# Minibinder variants against an AbiEi family antitoxin

The target is a type IV toxin-antitoxin system AbiEi family antitoxin domain-containing protein from Gammaproteobacteria.

Target sequence: MKSTSDSILRRIRAKQRGWVFTPKDFLDIAPRNTVGVTLLRLVEKGIIRKIGHGIYDFPVKHSKLGTLSANPDAIARAIASKKGDTIRPGGAQLANQLGFDDQVSATPSYIVSGVSRQKTIANYPIKFSHSKFMNNIPLNPNVIKVLNALNHIGKDHITEDMVQKSKKILSQRDKAQLKKILNQLPDWMIYVVLKIIGK

Starting binder sequence: SIEREVIGMFRSVEELDLFLDIFDEVAEERGIDPRQVERIEDALDAGDYERMVRLMRRQLRKVGVPAMEFARASAREIRRRR

In silico complex, binder last:
């Protein structure tokens, strides 16, 4: 029978460098307190890195750059998993991905099922927002992306370029869905969406 | 202060982190509000250990767990397992 420490370490190595994980990822092997002490010992040995309370990684090592910082997206997913929350990219990240904003936000943001909050982990500020557009309405993925990106940009900052990019991203099926939900959107967003789906 | 006494029971920030792990189990067992647990976690991650302990003591009082006894037992448990 393999020791608890051997089993935990084997899983970490099998998941490979870059994995960001929590004690919950080992509760099939041992009780939480045993996992916690084991992970502490692995940190003391320099095998893994502690990023914050209950958040660890198996750090990526680069031949020229040294030990790399953990990926903020992986950190955010681990935090959400620790709390039992679902998680999606936030409006700022989506706005950048969709080309509405050329600058990357200094504070990565994510949409979660839990409460809105900001945390700082491994010197990364991370913002979690509860989304108004995640109600029980099944929206097409690109519709969700565009609405959350526009909501992040805000009513006073919507440009014609953003409207044209939205037209390009959204299919006719997506535009038909938008048309059906117009009355569920904030007033300012209705005007923007009418431009997107119109002429 | 009582917060400093509790902090002094632990030899490192890593032991304070394990202390919070033990508290997380009690919080789950006793139904402590997850939002209050998050405030305690944020205090630890910010390095505000007095605030972490103060908030934890408040929650333990609400569920009838004597905070000093809990801290001493946690410190012994952490050392025993290492």
């Amino acid at each position: 029978m393999k020791s608890t420490s051997d089993s935990i370490l084997r899983r970490i190595r099998a998941k490979q460098r870059g994995w960001v994980f929590t004690p919950k990822d080992f509760l099939d092997i041992a009780p939480r307190n045993t996992v916690g002490v084991t992970l502490l010992r692995l940190v003391e040995k320099g095998i893994i890195r502690k990023i914050g309370h209950g958040i660890y990684d198996f750090p990526v090592k680069h031949s020229k750059l040294g030990t790399l910082s953990a990926n903020p997206d992986a950190i955010a997913r681990a935090i959400a998993s620790k709390k039992g929350d679902t998680i999606r990219p936030g409006g700022a990240q989506l706005a950048n991905q969709l080309g509405f904003d050329d600058q990357v936000s200094a504070t990565p943001s994510y949409i979660v099922s839990g409460v809105s909050r900001q945390k700082t982990i491994a010197n990364y500020p991370i913002k979690f927002s509860h989304s108004k557009f995640m109600n029980n309405i099944p929206l097409n993925p690109n519709v969700i992306k565009v609405l959350n990106a526009l909501n992040h940009i805000g009513k006073d900052h919507i440009t014609e370029d953003m409207v044209q990019k939205s037209k390009k991203i959204l299919s006719q099926r997506d535009k038909a869905q938008l048309k059906k939900i117009l009355n569920q959107l904030p007033d300012w967003m209705i005007y923007v969406v009418l431009k997107i789906i119109g002429k | 202060s009582i917060e400093r006494e509790v902090i002094g029971m632990f030899r490192s920030v890593e032991e304070l982190d394990l202390f919070l792990d033990i508290f997380d189990e009690v919080a789950e067992e006793r139904g402590i509000d997850p939002r209050q647990v998050e405030r305690i976690e944020d205090a630890l991650d910010a390095g505000d250990y007095e605030r972490m302990v103060r908030l934890m003591r408040r929650q333990l009082r609400k569920v009838g767990v004597p905070a000093m006894e809990f801290a001493r037992a946690s410190a012994r448990e952490i050392r025993r397992r290492r």

All structures and binding effects here are computed predictions, not experimental measurements.

## Acidic residues of helices 2 and 3

Design 1 makes Asp17Asn in helix 2 of the starting binder, which serves as the reference and cannot be placed on the target reliably enough to assign contacts. The predicted effect is that binding gets weaker. The variant's placement is also uncertain. Asparagine keeps roughly the shape of aspartate without its charge, so the charge may matter.

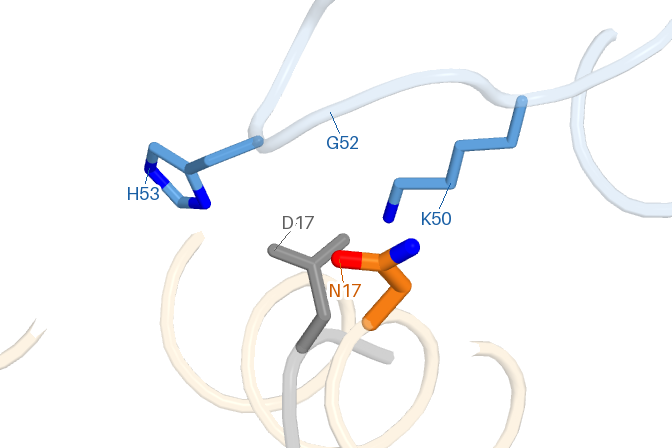
Asp17Asn near target Lys50, Gly52 and His53, with the old binder overlaid on the new pose, the old side chain gray, the new one orange and target residues blue. The close-ups each come from a single predicted structure, whose polar contacts are dashed; the text counts only contacts that most of the models share.

Design 2 replaces the same aspartate, its partners still unknown, through Asp17Leu. Binding is expected to decrease relative to the reference. No dependable pose emerges, but a second unfavorable neutral replacement suggests that the carboxylate is useful.

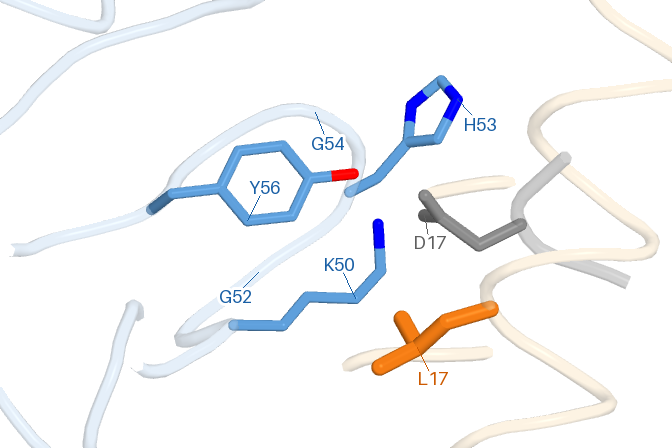
Asp17Leu with target Lys50, Gly52, His53, Gly54 and Tyr56.

Design 3 carries Glu41Ala in binder helix 3, where the glutamate has no assignable contacts. The variant is predicted to keep about the affinity of the reference. Its position on the target stays unresolved, leaving no structural explanation.

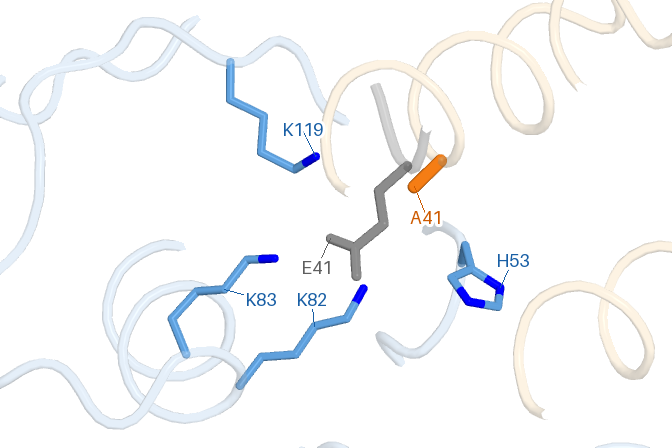
Glu41Ala with target His53, Lys82, Lys83 and Lys119.

Design 4 introduces Asp24Thr in helix 2, at another acid with undetermined partners. In predicted standing, it roughly matches the reference. The complex remains poorly defined, and the starting binder is retained.

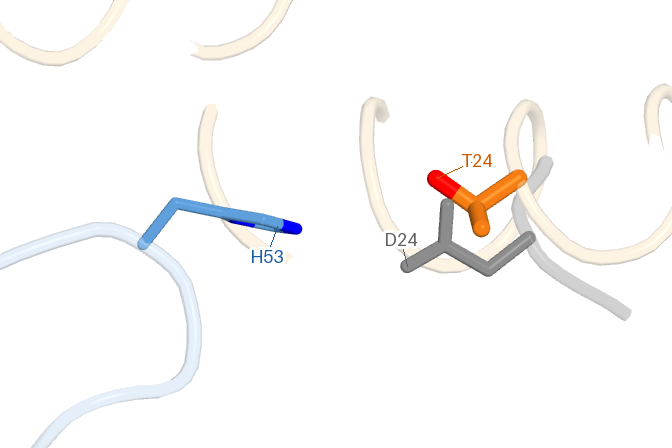
Asp24Thr beside target His53.

Design 5 removes a helix 2 side chain through Glu14Gly, again with no known contacts for the original. In terms of predicted binding, this is an improvement over the reference. The binder now takes a defined pose, with Gly14 just grazing target Leu40. Since glycine adds so little contact, the benefit probably comes from removing bulk or charge that sits poorly near that leucine. Glu14Gly is carried forward in the new reference.

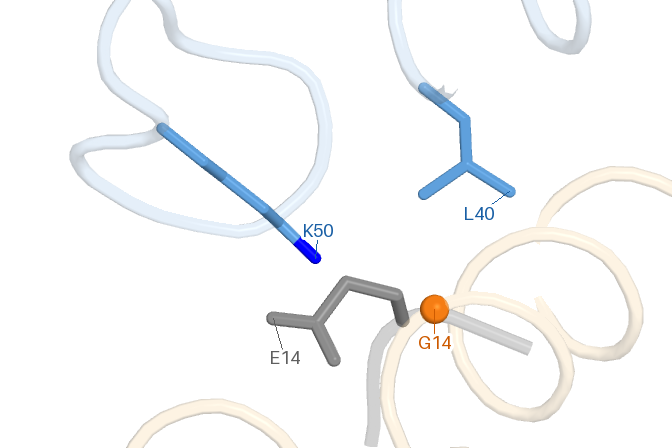
Glu14Gly with target Leu40 and Lys50.

## The C-terminus and helix 3

Design 6 makes Arg82Lys at the binder's last residue, where arginine lightly touches target Arg41. The mutation is expected to leave affinity essentially intact. Lys82 forms a backbone hydrogen bond to target Arg41 and a salt bridge with target Glu44. These bring no clear advantage, perhaps because either positive residue serves at a mobile chain end. The reference keeps arginine.

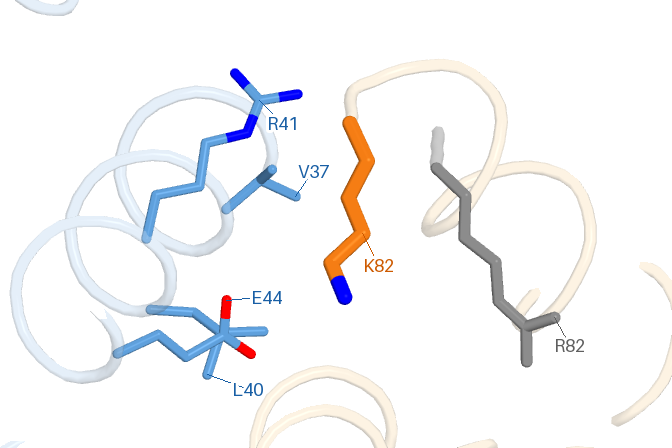
Arg82Lys with target Val37, Leu40, Arg41 and Glu44.

Design 7, Asp42Gln, neutralizes a helix 3 residue that forms a salt bridge with target Lys119. The modelled effect is that binding gets neither appreciably stronger nor weaker. Gln42 only brushes target Gln118, while binder Glu41 picks up target Lys119 and binder Arg81 gains a hydrogen bond to target Thr34. The neighboring acid plausibly covers the loss. The mutation is not kept.

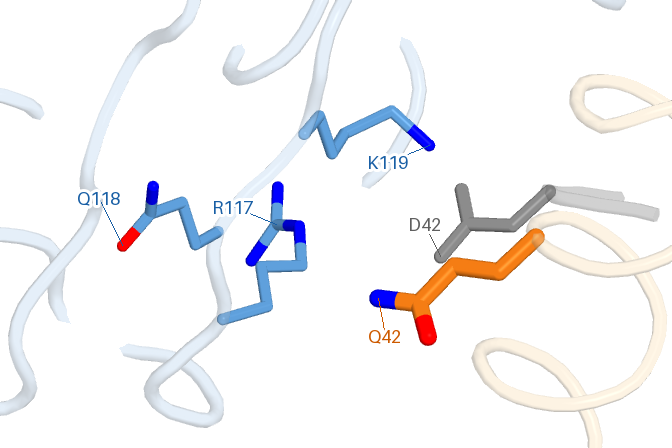
Asp42Gln with target Arg117, Gln118 and Lys119.

## Along helix 2

Design 8 uses Leu18Ala to shorten a side chain that rests against target Gly36, Val37 and Leu40. Binding is expected to decrease relative to the reference. Ala18 holds no consistent contact with the target, probably because a methyl group cannot reach this nonpolar stretch of helix. Leucine stays.

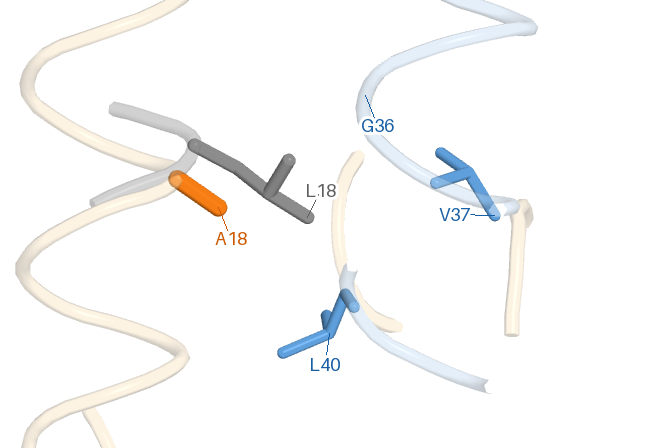
Leu18Ala with target Gly36, Val37 and Leu40.

Design 9, Asp21Phe, replaces an aspartate that hydrogen-bonds to target His53. The variant is predicted to gain affinity. Phe21 lies against target Pro23, Gly36, His53 and Gly54, and binder Glu28 gains a salt bridge with target Arg32. Binder Glu38 trades its salt bridge with target Lys83 for packing, while binder Asp17 and Leu18 lose packing against target Lys50 and Gly36, respectively. A surface lined with proline and glycines likely suits a broad hydrophobic ring better than a small charged group. Asp21Phe joins Glu14Gly in the reference.

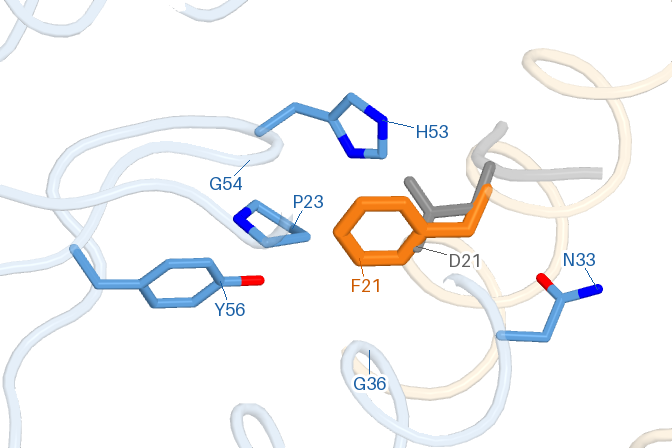
Asp21Phe with target Pro23, Asn33, Gly36, His53, Gly54 and Tyr56.

Design 10 applies Leu18Lys to the leucine now touching target Val37 and Leu40. In the computed comparison, it underperforms the reference and is set aside. Lys18 retains only the packing against target Leu40, which binder Phe21 now also reaches, and brings its positive charge near target Arg41. Repulsion may compound the lost packing. Together with the alanine result, this points to a need for uncharged bulk.

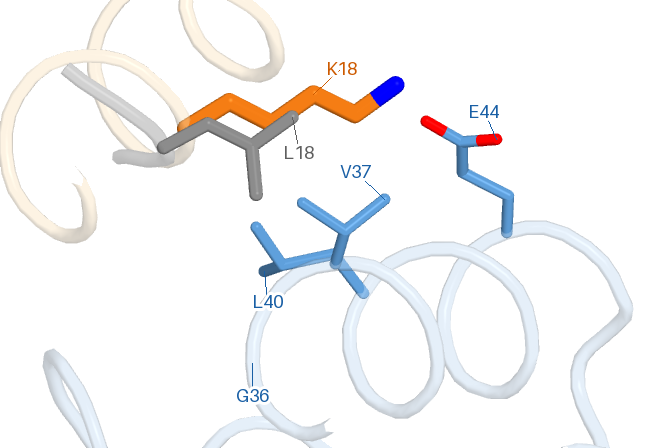
Leu18Lys with target Gly36, Val37, Leu40 and Glu44.

Design 11 makes Asp17Met, where the reference aspartate has a salt bridge with target Lys50 and a hydrogen bond to target His53. In terms of predicted binding, this is a large step backward. The binder no longer settles into a reliable pose. Methionine, like asparagine and leucine, cannot form an ion pair with lysine, which may explain all three results. Aspartate stays.

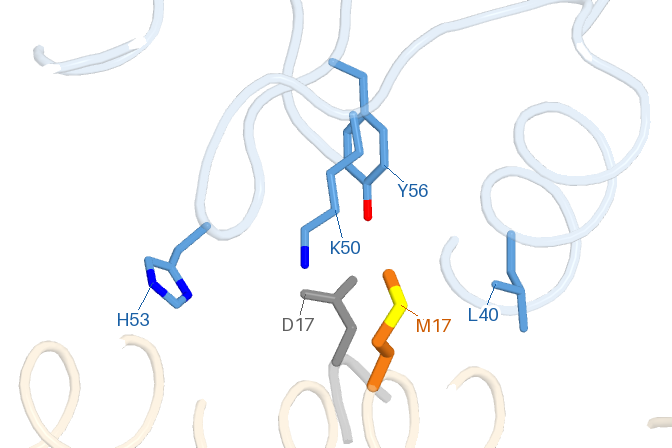
Asp17Met with target Leu40, Lys50, His53 and Tyr56.

Design 12, Glu15Ser, changes a binder residue with no persistent target contact. The mutation is expected to lower affinity sharply and is dropped. The pose becomes uncertain, and direct contacts do not explain why. Serine favors helices less than glutamate does, so an effect on helix 2 itself is possible.

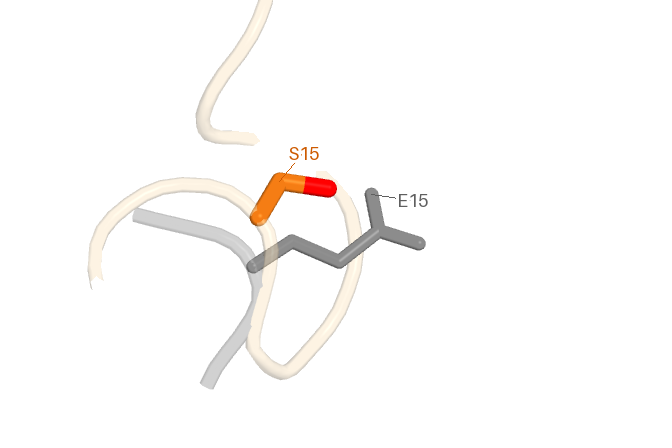
Glu15Ser, with no target residue near enough to be drawn.

## The end of helix 5

Design 13 introduces Arg81Leu, where the binder's arginine leans on target Val37 and makes a backbone hydrogen bond to target Arg41. The predicted effect is that binding gets much stronger. Leu81 preserves both interactions and adds packing against target Asn33.

Contacts shift elsewhere too. Binder Asp17 now packs against target Lys50 and His53, and binder Leu18 regains target Gly36. Binder Phe21 loses its packing with target His53 and Gly54, and binder Glu28 its salt bridge with target Arg32. Leucine may fit the surface around target Val37 better while removing a positive charge near target Arg41. Arg81Leu is added to the reference.

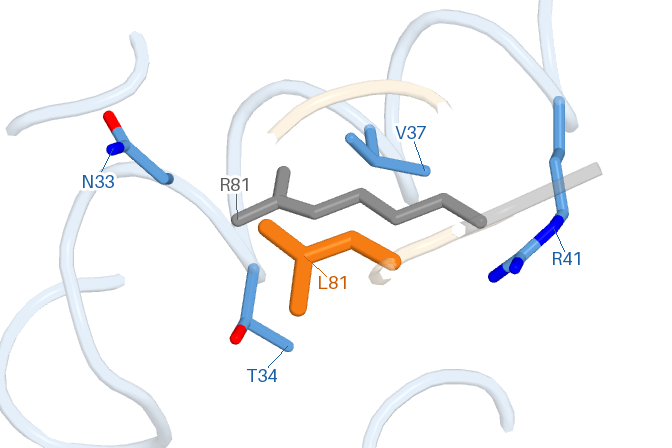
Arg81Leu with target Asn33, Thr34, Val37 and Arg41.

## Helix 2 and the preceding loop

Design 14 makes Glu15Thr, at a glutamate that only skims target Leu40 in the current reference. Binding is expected to decrease greatly. Thr15 has no lasting target contact. Binder Asp17 loses its hydrogen bond and packing with target His53 and instead touches target Leu40, while binder Leu18 loses target Gly36. Binder Phe21 and Glu28 regain target His53 and Arg32, respectively. Threonine and serine are both uncharged and poorer helix formers than glutamate, so either may disturb how helix 2 presents its side chains. Glutamate stays.

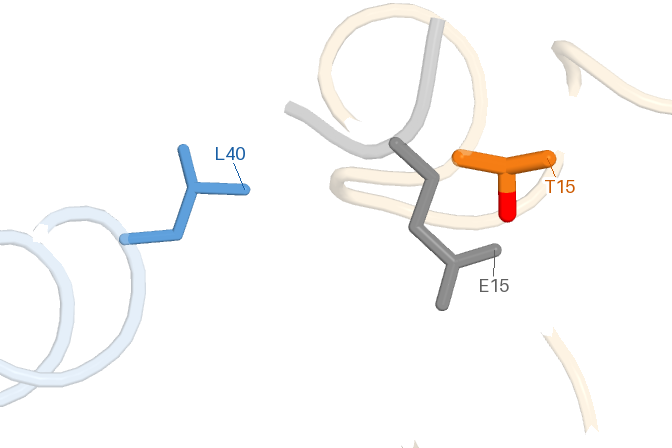
Glu15Thr beside target Leu40.

Design 15, Arg11Glu, reverses the charge of a binder loop residue that makes no regular contact with the target. The variant is predicted to keep about the affinity of the reference. Glu11 does not engage the target either, which probably explains the tolerance. The reference is unchanged.

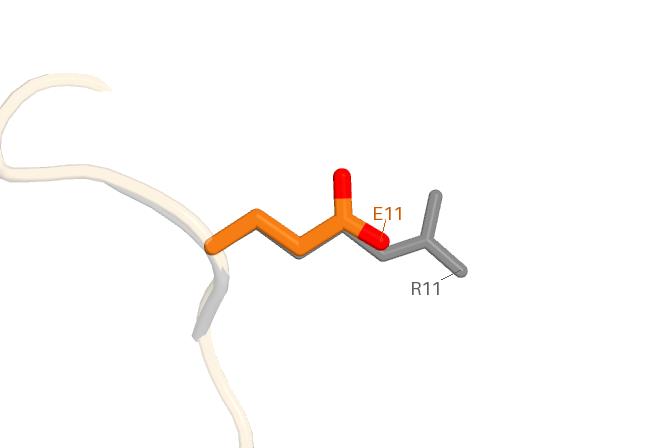
Arg11Glu, with no target residue within drawing range.

Design 16 makes Phe21Leu, replacing a ring that now contacts target Pro23, Arg32 and Gly36, at a residue with a backbone hydrogen bond to that arginine. Its computed standing is about level with the reference. Leu21 keeps these interactions except the one with target Gly36, and binder Asp24 gains a salt bridge with target Arg32. Hydrophobic bulk seems to matter more than aromaticity, although the new ion pair may compensate. Phenylalanine is retained.

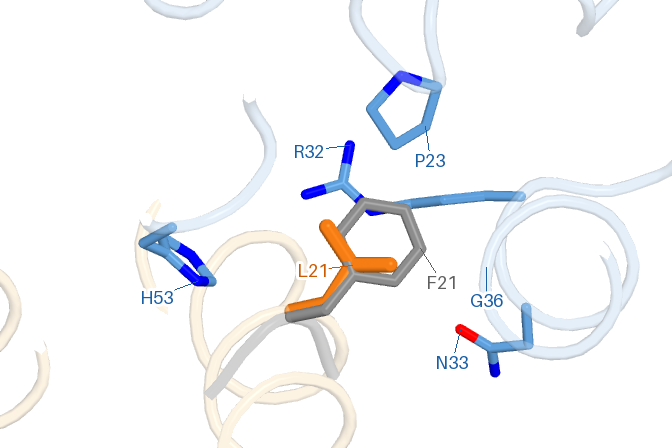
Phe21Leu with target Pro23, Arg32, Asn33, Gly36 and His53.

## The whole interface

The best overall is design 13, combining Glu14Gly, Asp21Phe and Arg81Leu. It has a confidently modelled interface and is predicted to bind far better than the start.

Final binder sequence: SIEREVIGMFRSVGELDLFLFIFDEVAEERGIDPRQVERIEDALDAGDYERMVRLMRRQLRKVGVPAMEFARASAREIRRLR

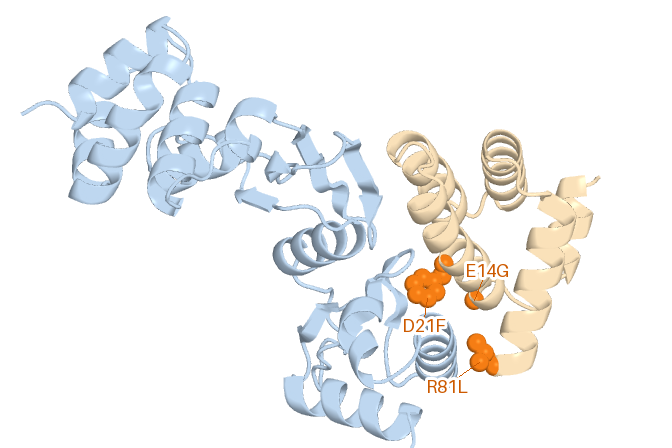
The final complex, with the target pale blue, the binder pale orange and side chains that differ from the start as orange spheres.

The predictions favor hydrophobic side chains along the target helix that carries Asn33, Gly36, Val37 and Leu40. On the binder, that means leucine at 18 and 81, and phenylalanine or leucine at 21, which also reaches target Pro23. Beside this patch, they favor aspartate at binder position 17 to pair with target Lys50 and His53, and glycine over glutamate at binder position 14.

In the final model, binder Glu38, Glu41 and Asp42 meet a basic patch of target Lys82, Lys83, Arg117 and Lys119. Acids suit that surface, although position 42 tolerates glutamine, and alanine at 41 makes little difference in the poorly placed start. Binder Leu20, Asp24, Leu44 and Asp45 help surround target His53, and either arginine or lysine at binder position 82 can pair with target Glu44.

The predictions disfavor neutralizing binder position 17, shrinking 18, and placing positive charge at 18 or 81 or aspartate at 21. They also strongly favor glutamate over serine or threonine at 15, even though that residue hardly meets the target.